Mutating a minibinder against a bacterial oxidoreductase

The target is a bacterial LLM class flavin-dependent oxidoreductase, shown here as what may be one domain: MWREAPATFQGEHYQIENAYCEPKPDPIPPIMVGGSGEKYLLRVVAEHADWWNYIYQDRATYAHKQQVLQEHCRQVGRDYDEIVQVIASQILIAENETDLKRLQEDPAVRPVTSNGLAGTPEQITEQLLAGIQQGARRVHVSFADSPRTDGTLLFAERVLPHL

The starting minibinder is: MKKIKKAKPNNLEEVIERIKKLLEELEKIIKRRKKKGNKIIVRPQIFFDIDDKSYTLFPTIYPKDKDKDKIDEKEEEYFRILIKD

The two are predicted to dock like this:
Amino acid sequence: MWREAPATFQGEHYQIENAYCEPKPDPIPPIMVGGSGEKYLLRVVAEHADWWNYIYQDRATYAHKQQVLQEHCRQVGRDYDEIVQVIASQILIAENETDLKRLQEDPAVRPVTSNGLAGTPEQITEQLLAGIQQGARRVHVSFADSPRTDGTLLFAERVLPHL
Amino acid sequence: MKKIKKAKPNNLEEVIERIKKLLEELEKIIKRRKKKGNKIIVRPQIFFDIDDKSYTLFPTIYPKDKDKDKIDEKEEEYFRILIKD
Repeated sequence: MWREAPATFQGEHYQIENAYCEPKPDPIPPIMVGGSGEKYLLRVVAEHADWWNYIYQDRATYAHKQQVLQEHCRQVGRDYDEIVQVIASQILIAENETDLKRLQEDPAVRPVTSNGLAGTPEQITEQLLAGIQQGARRVHVSFADSPRTDGTLLFAERVLPHL
Repeated sequence: MKKIKKAKPNNLEEVIERIKKLLEELEKIIKRRKKKGNKIIVRPQIFFDIDDKSYTLFPTIYPKDKDKDKIDEKEEEYFRILIKD
């Protein structure tokens, strides 16, 4: 997503001439709809979405929501396979269980509950691979230890190679 | 979709090294902004596309506009790393 750099009142030059670095948008960007409400929102996904953004919790819940979306697709004559499935998660990741517990008890770290995954690299990998096997073609993650970068780096080094 | 031509990393090790360098720059920016008393929001994100094996790191930083007057509304810096198999 592109954003502009702010201007300053002191007449300083703008920090970036254009906040859009790369890639530049294609002519028709996809429409992404986020959510999993079974009666109304998944109907909107079936009718209008190019991408479905789902906050991943576990295999069984994802499978159920997929079945609901499939039924909506059937009812409106939409090909379910046209919809690109995106799983999103807030990640709390630590090298081992001891460090994970320490982070979970740290008041400066955002709690991870129903909107994310907490675990060692192996546990996070297993959960994300499950979503991919269920049909997710994109994975969007953020990190609960922000503004620290330790979790981001650990994820990049230990999880990405296996996805 | 057309992608802007850029140098491709040869392997995942190079991707990880580029991510490390971007995170180091992010930390410098965060320290600089906090030292000047700016309130900032930091949201590093990784987007991964399964089909073309591309990775994007969005080390997003922007000022918290609710904590500033009209002088400084928003600022965003992010970097993008694309890898193709």

Every structure and binding outcome here is a computed prediction, with no affinity measurement behind it.

The starting binder cannot be placed reliably on the target, so its loop residues I4 and K6 have no defined partners. What does I4→V/K6→T do?

Prediction: The pair is strongly advantageous and gives the new parent sequence. The binder now has a credible pose, yet V4 makes no lasting contact and T6 only grazes target E22. These contacts do not explain the gain, and neither mutation can take sole credit.

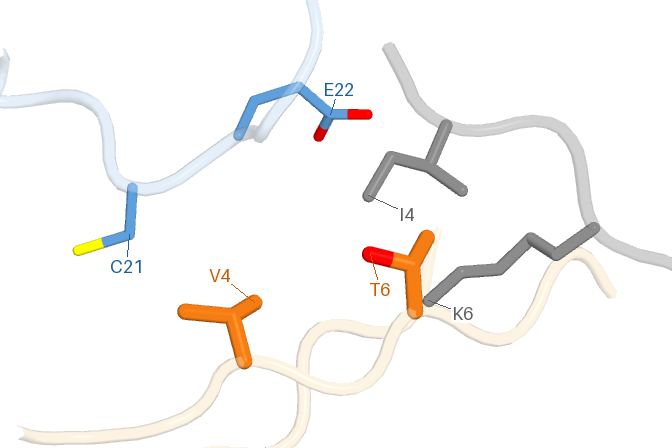
I4→V/K6→T near target C21 and E22, with old side chains gray, new ones orange and target residues blue. In every panel, a dashed line is a polar contact in that particular model; the text goes by what most predictions agree on, which may be fewer bonds.

In the binder's first strand, F48 forms a backbone hydrogen bond with target V139 and rests against V139 and L163. How does F48→I fare?

Prediction: It is advantageous, and the parent sequence takes it on. I48 keeps the hydrogen bond and lies against target V139, F155 and L160, although binder D49 stops packing against target R138. A compact, branched side chain probably fits this hydrophobic patch better than a ring.

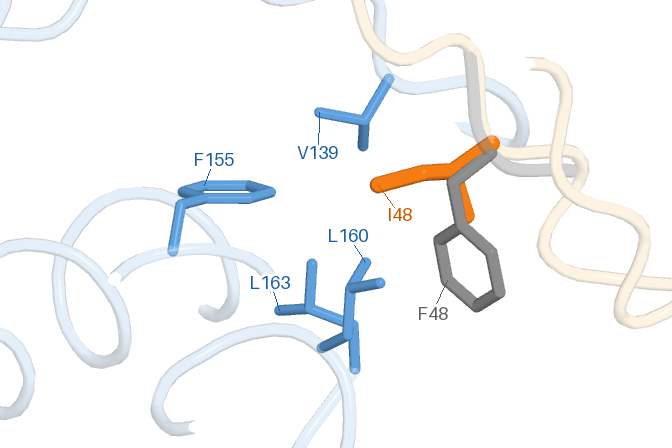
F48→I with target V139, F155, L160 and L163.

Binder K3, in a loop, has no stable partner on the target. Does reversing its charge with K3→E matter?

Prediction: The reversal is tolerated but gains nothing, so K3 stays. The pose moves, and E3 finds no partner either.

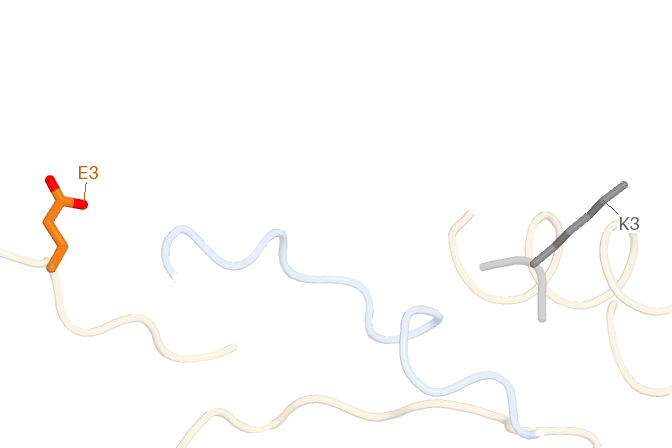
K3→E, with no target residue near enough to draw.

Binder M1 makes no lasting contact, while I48 sits against target V139, F155 and L160. What follows from M1→L/I48→W?

Prediction: This design is severely damaging and is discarded. No reliable pose remains. Tryptophan may be too bulky for a patch that prefers isoleucine to phenylalanine, though M1→L could contribute.

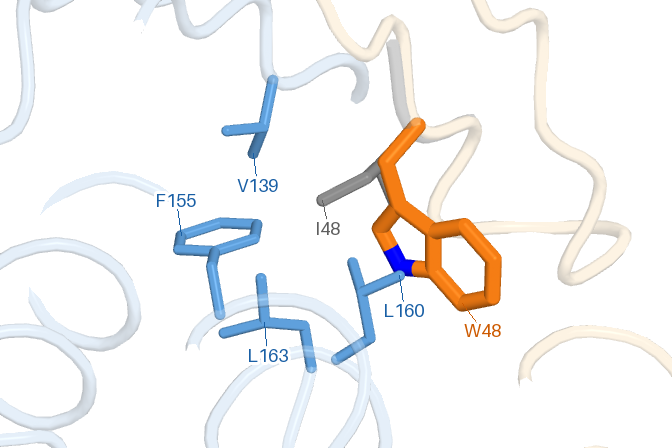
I48→W with target V139, F155, L160 and L163.

F58, in the binder's second strand, just brushes target Y20. What about F58→W?

Prediction: The larger ring is tolerated, without earning a place in the parent sequence. W58 has no steady contact, suggesting that the brush with Y20 counts for little.

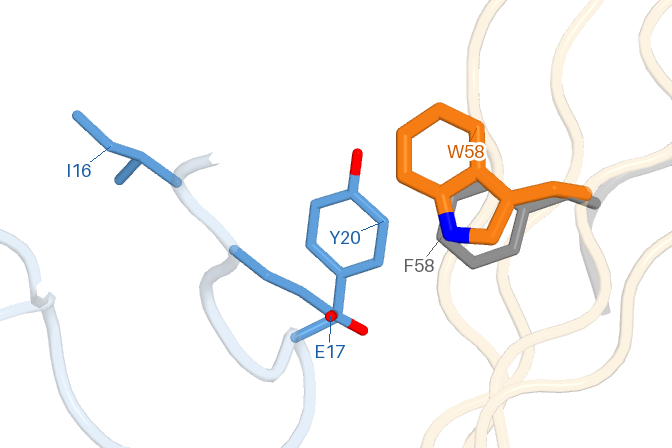
F58→W near target I16, E17 and Y20.

K20, in the binder's first helix, lies against target L153 and E157 and forms a salt bridge with the latter. Binder F47, in the first strand, rests on target H140. How does K20→L/F47→Y turn out?

Prediction: Heavy damage results, and both mutations are dropped. The binder can no longer be placed with confidence. Leucine cannot form the salt bridge, and tyrosine adds a hydroxyl that needs accommodating, so either could be responsible.

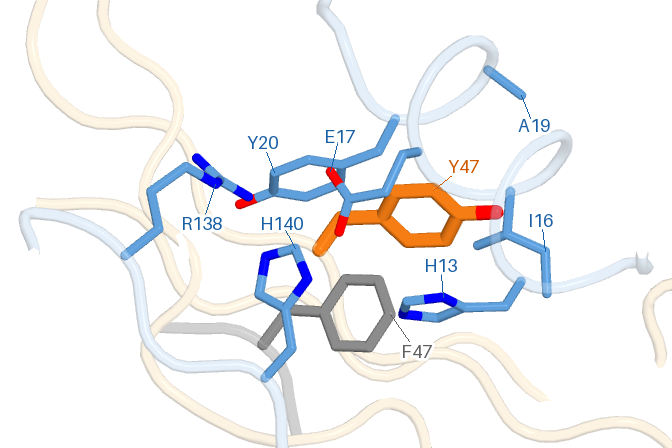
F47→Y with nearby target residues, including Y20, R138 and H140.

Binder D49, in the first strand, forms a salt bridge with target R138. What happens with D49→E, which keeps the charge?

Prediction: It is damaging, so D49 remains. The pose shifts, and E49 leans on R138 without the salt bridge. The extra methylene seems to put the carboxylate out of position.

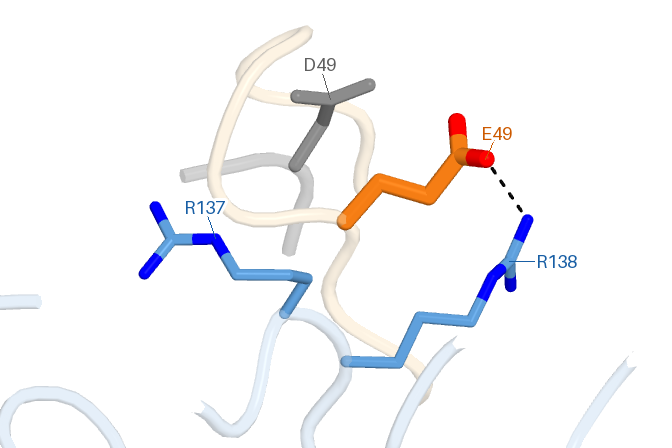
D49→E with target R137 and R138.

In the loop that follows, binder D51 forms a salt bridge with target R137. Where does D51→N leave the design?

Prediction: About level: the mutation is tolerated but not adopted. The pose adjusts and N51 only skims R137, so this salt bridge appears dispensable.

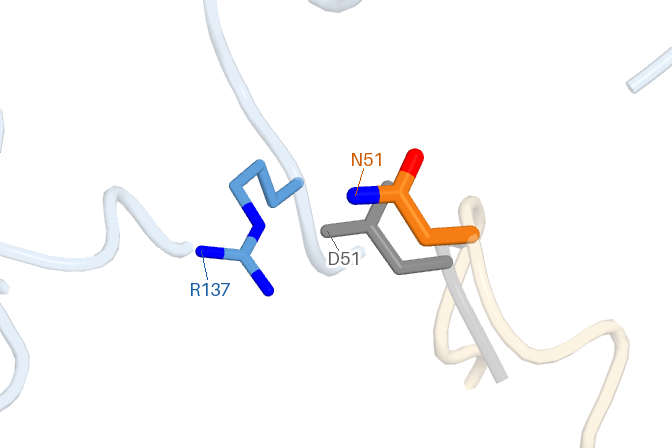
D51→N beside target R137.

Binder I50, in the same loop, nestles against target I132 and R137 and hydrogen bonds to R137, backbone to backbone. What is the effect of I50→D?

Prediction: The effect is severely damaging, and I50 is retained. With no credible pose left, the likely cause is a charge placed where a hydrophobic side chain covered I132. Nearby arginines apparently do not compensate.

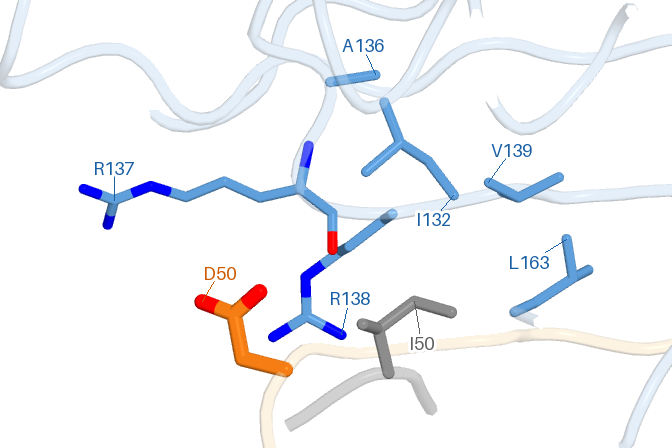
I50→D with target I132, A136, R137, R138, V139 and L163.

I16, in the binder's first helix, sits against target A156 and E157. How does I16→F compare?

Prediction: It proves damaging and is set aside. F16 keeps those partners and adds target L153, but the pose shifts and binder I46 loses target T152. The ring may gain its contact by disturbing the neighboring strand's fit.

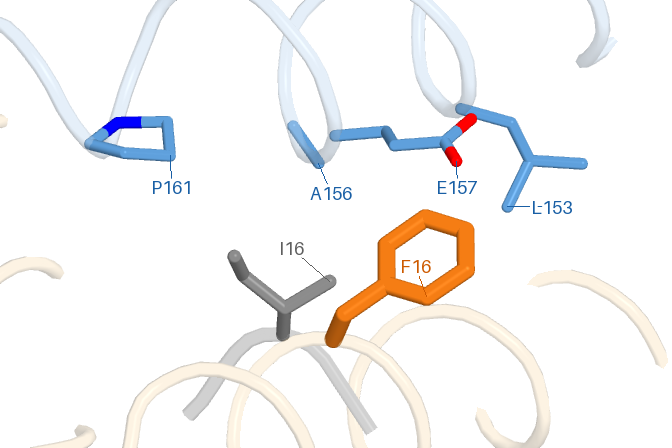
I16→F with target L153, A156, E157 and P161.

Binder I46 makes a backbone hydrogen bond with target V141 and packs against F143, T152 and F155. What comes of I46→V?

Prediction: This too is damaging, leaving the parent sequence unchanged. In a shifted pose, V46 keeps everything but the contact with T152. Isoleucine's extra carbon probably helps fill the space between the target's strand and helix.

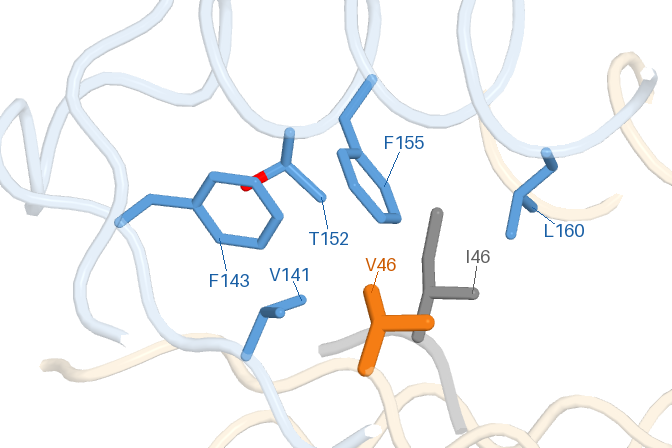
I46→V with target V141, F143, T152, F155 and L160.

Binder R80, in a loop, lightly touches target Y20 and C21. Does R80→Q make a difference?

Prediction: Hardly any; it is tolerated and not carried forward. The pose moves and Q80 has no stable partner, so those light contacts look unnecessary.

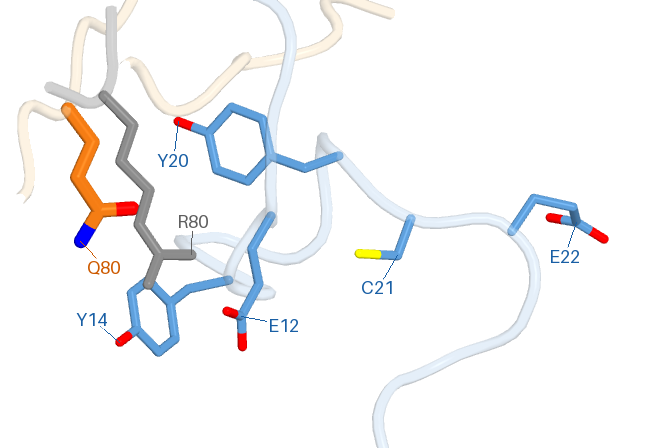
R80→Q near target E12, Y14, Y20, C21 and E22.

The parent sequence still has I16 against target A156 and E157, and R80 grazing target Y20 and C21. What does I16→F/R80→A bring?

Prediction: The combination is strongly damaging and is rejected. The pose shifts, F16 again adds target L153, and A80 makes no lasting contact. The loss exceeds that of I16→F alone, so alanine seems to add a cost in this setting, which the contacts do not explain.

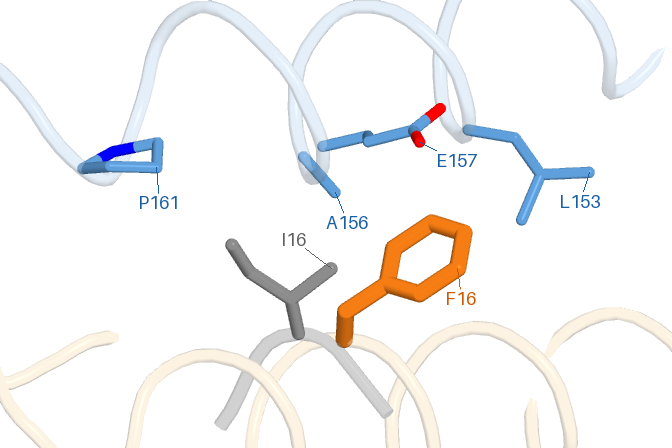
I16→F, from the double mutant, with target L153, A156, E157 and P161.

Binder L23, in the first helix, lies against target T149, T152 and L153, while R80 skims target Y20 and C21. How does L23→M/R80→L perform?

Prediction: The pair is damaging, and neither is kept. M23 has leucine's partners and L80 has no steady ones, but the pose moves and binder I46 loses target T152. Methionine may pack differently around T152, though the two mutations cannot be separated.

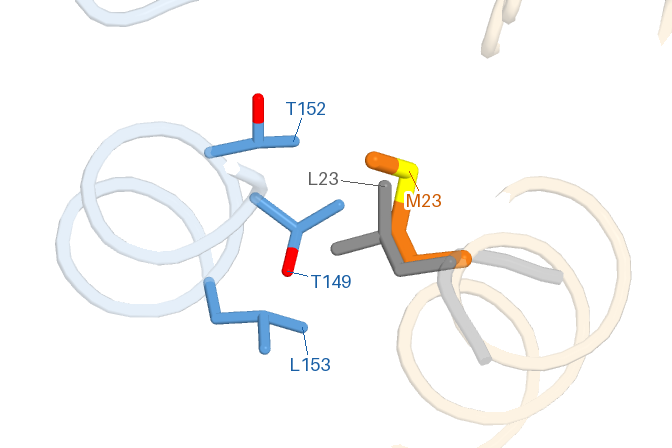
L23→M with target T149, T152 and L153.

Binder P44, in the first strand, makes only glancing contact with target V141, S142, F143, S146 and T152. What does P44→L change?

Prediction: It is advantageous and joins the parent sequence. In an adjusted pose, L44 forms a backbone hydrogen bond with target F143 and rests on T149. Proline lacks a backbone NH, so replacing it plausibly lets the strand pairing extend.

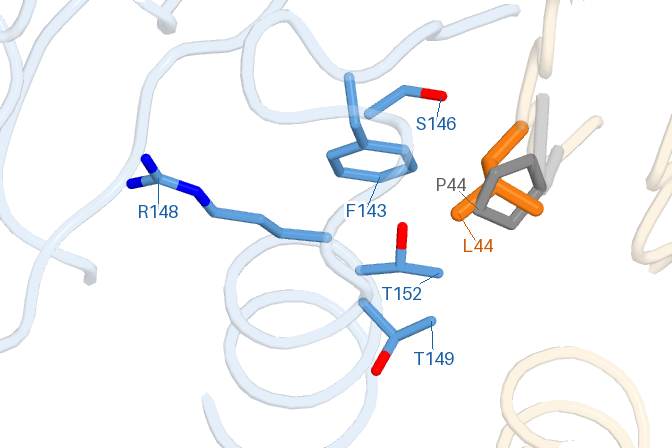
P44→L with target F143, S146, R148, T149 and T152.

Binder T6 now has no steady partner, and F47 rests on target H140. What should we expect from T6→Y/F47→R?

Prediction: Together they are tolerated, with no gain to carry forward. R47 still rests on H140, which suggests that a ring is not essential there. As the pose shifts, binder Y6 and V4 meet target Q15 and Y14 respectively, while binder Q45 and I50 lose target S142 and V139. These changes may cancel.

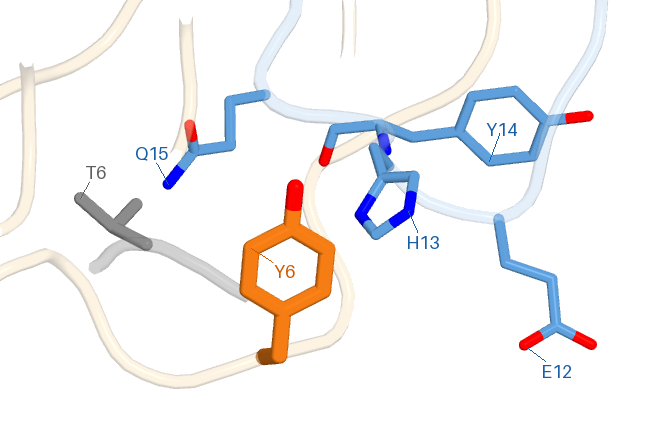
T6→Y near target E12, H13, Y14 and Q15.

Binder K3 still has no stable contact. How does K3→E behave now that L44 is present?

Prediction: Once more it is tolerated and left out. The pose moves, but E3 remains unengaged, so charge here seems to matter little.

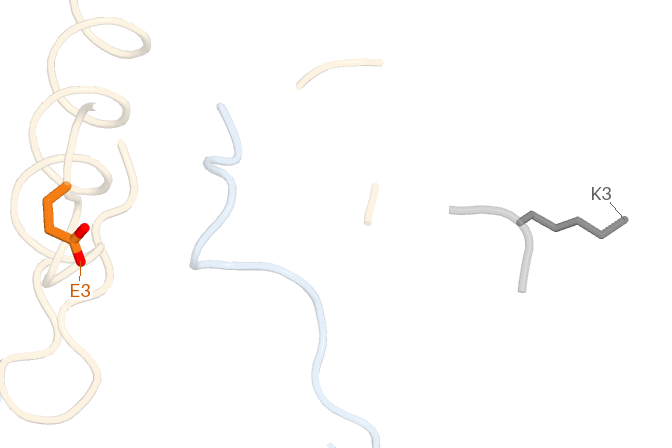
K3→E in the L44 background, with no target residue near enough to draw.

E76, in the binder's second helix, makes no lasting contact with the target. What does E76→I do?

Prediction: The swap is tolerated without benefit, so E76 stays. In a shifted pose, I76 grazes target F9 and binder I50 loses target V139, apparently a minor trade.

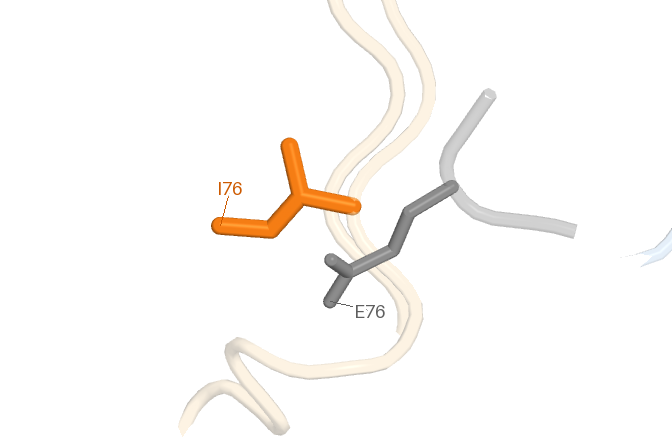
E76→I, with no target residue near enough to draw.

The best design overall carries I4→V/K6→T/P44→L/F48→I. It is predicted to bind far better than the start, with a confidently modelled interface.

Its sequence is: MKKVKTAKPNNLEEVIERIKKLLEELEKIIKRRKKKGNKIIVRLQIFIDIDDKSYTLFPTIYPKDKDKDKIDEKEEEYFRILIKD

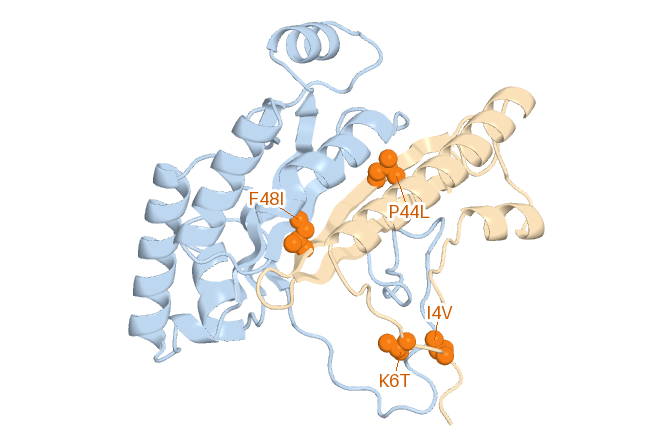
The final complex, with the target pale blue, the binder pale orange and side chains that differ from the start as orange spheres.

What, then, does this target want? The predictions favor a binder strand and adjoining loop whose residues 44, 46, 48 and 50 pair through the backbone with target F143, V141, V139 and R137. Their side chains should be branched and hydrophobic: leucine at 44 against target T149, and isoleucines at 46 against F143, T152 and F155, at 48 against V139, F155 and L160, and at 50 against I132. Aspartate is preferred to glutamate at binder 49, opposite target R138, whereas the charge at 51 is optional.

Alongside the strand, the predictions favor a helix that lays binder L12, I16, I19, K20 and L23 along the target's surface from T149 to P161, with binder E27 hydrogen bonding to T149. V4 and T6 are worth keeping as a pair, although their role is unexplained. The models argue against proline at binder 44, the shorter valine at 46, aspartate at 50 and aromatic rings at 16 or 48. Added bulk and lost charge alike matter most at this strand and helix, while single mutations at peripheral positions 3, 58, 76 and 80 bring no predicted gain.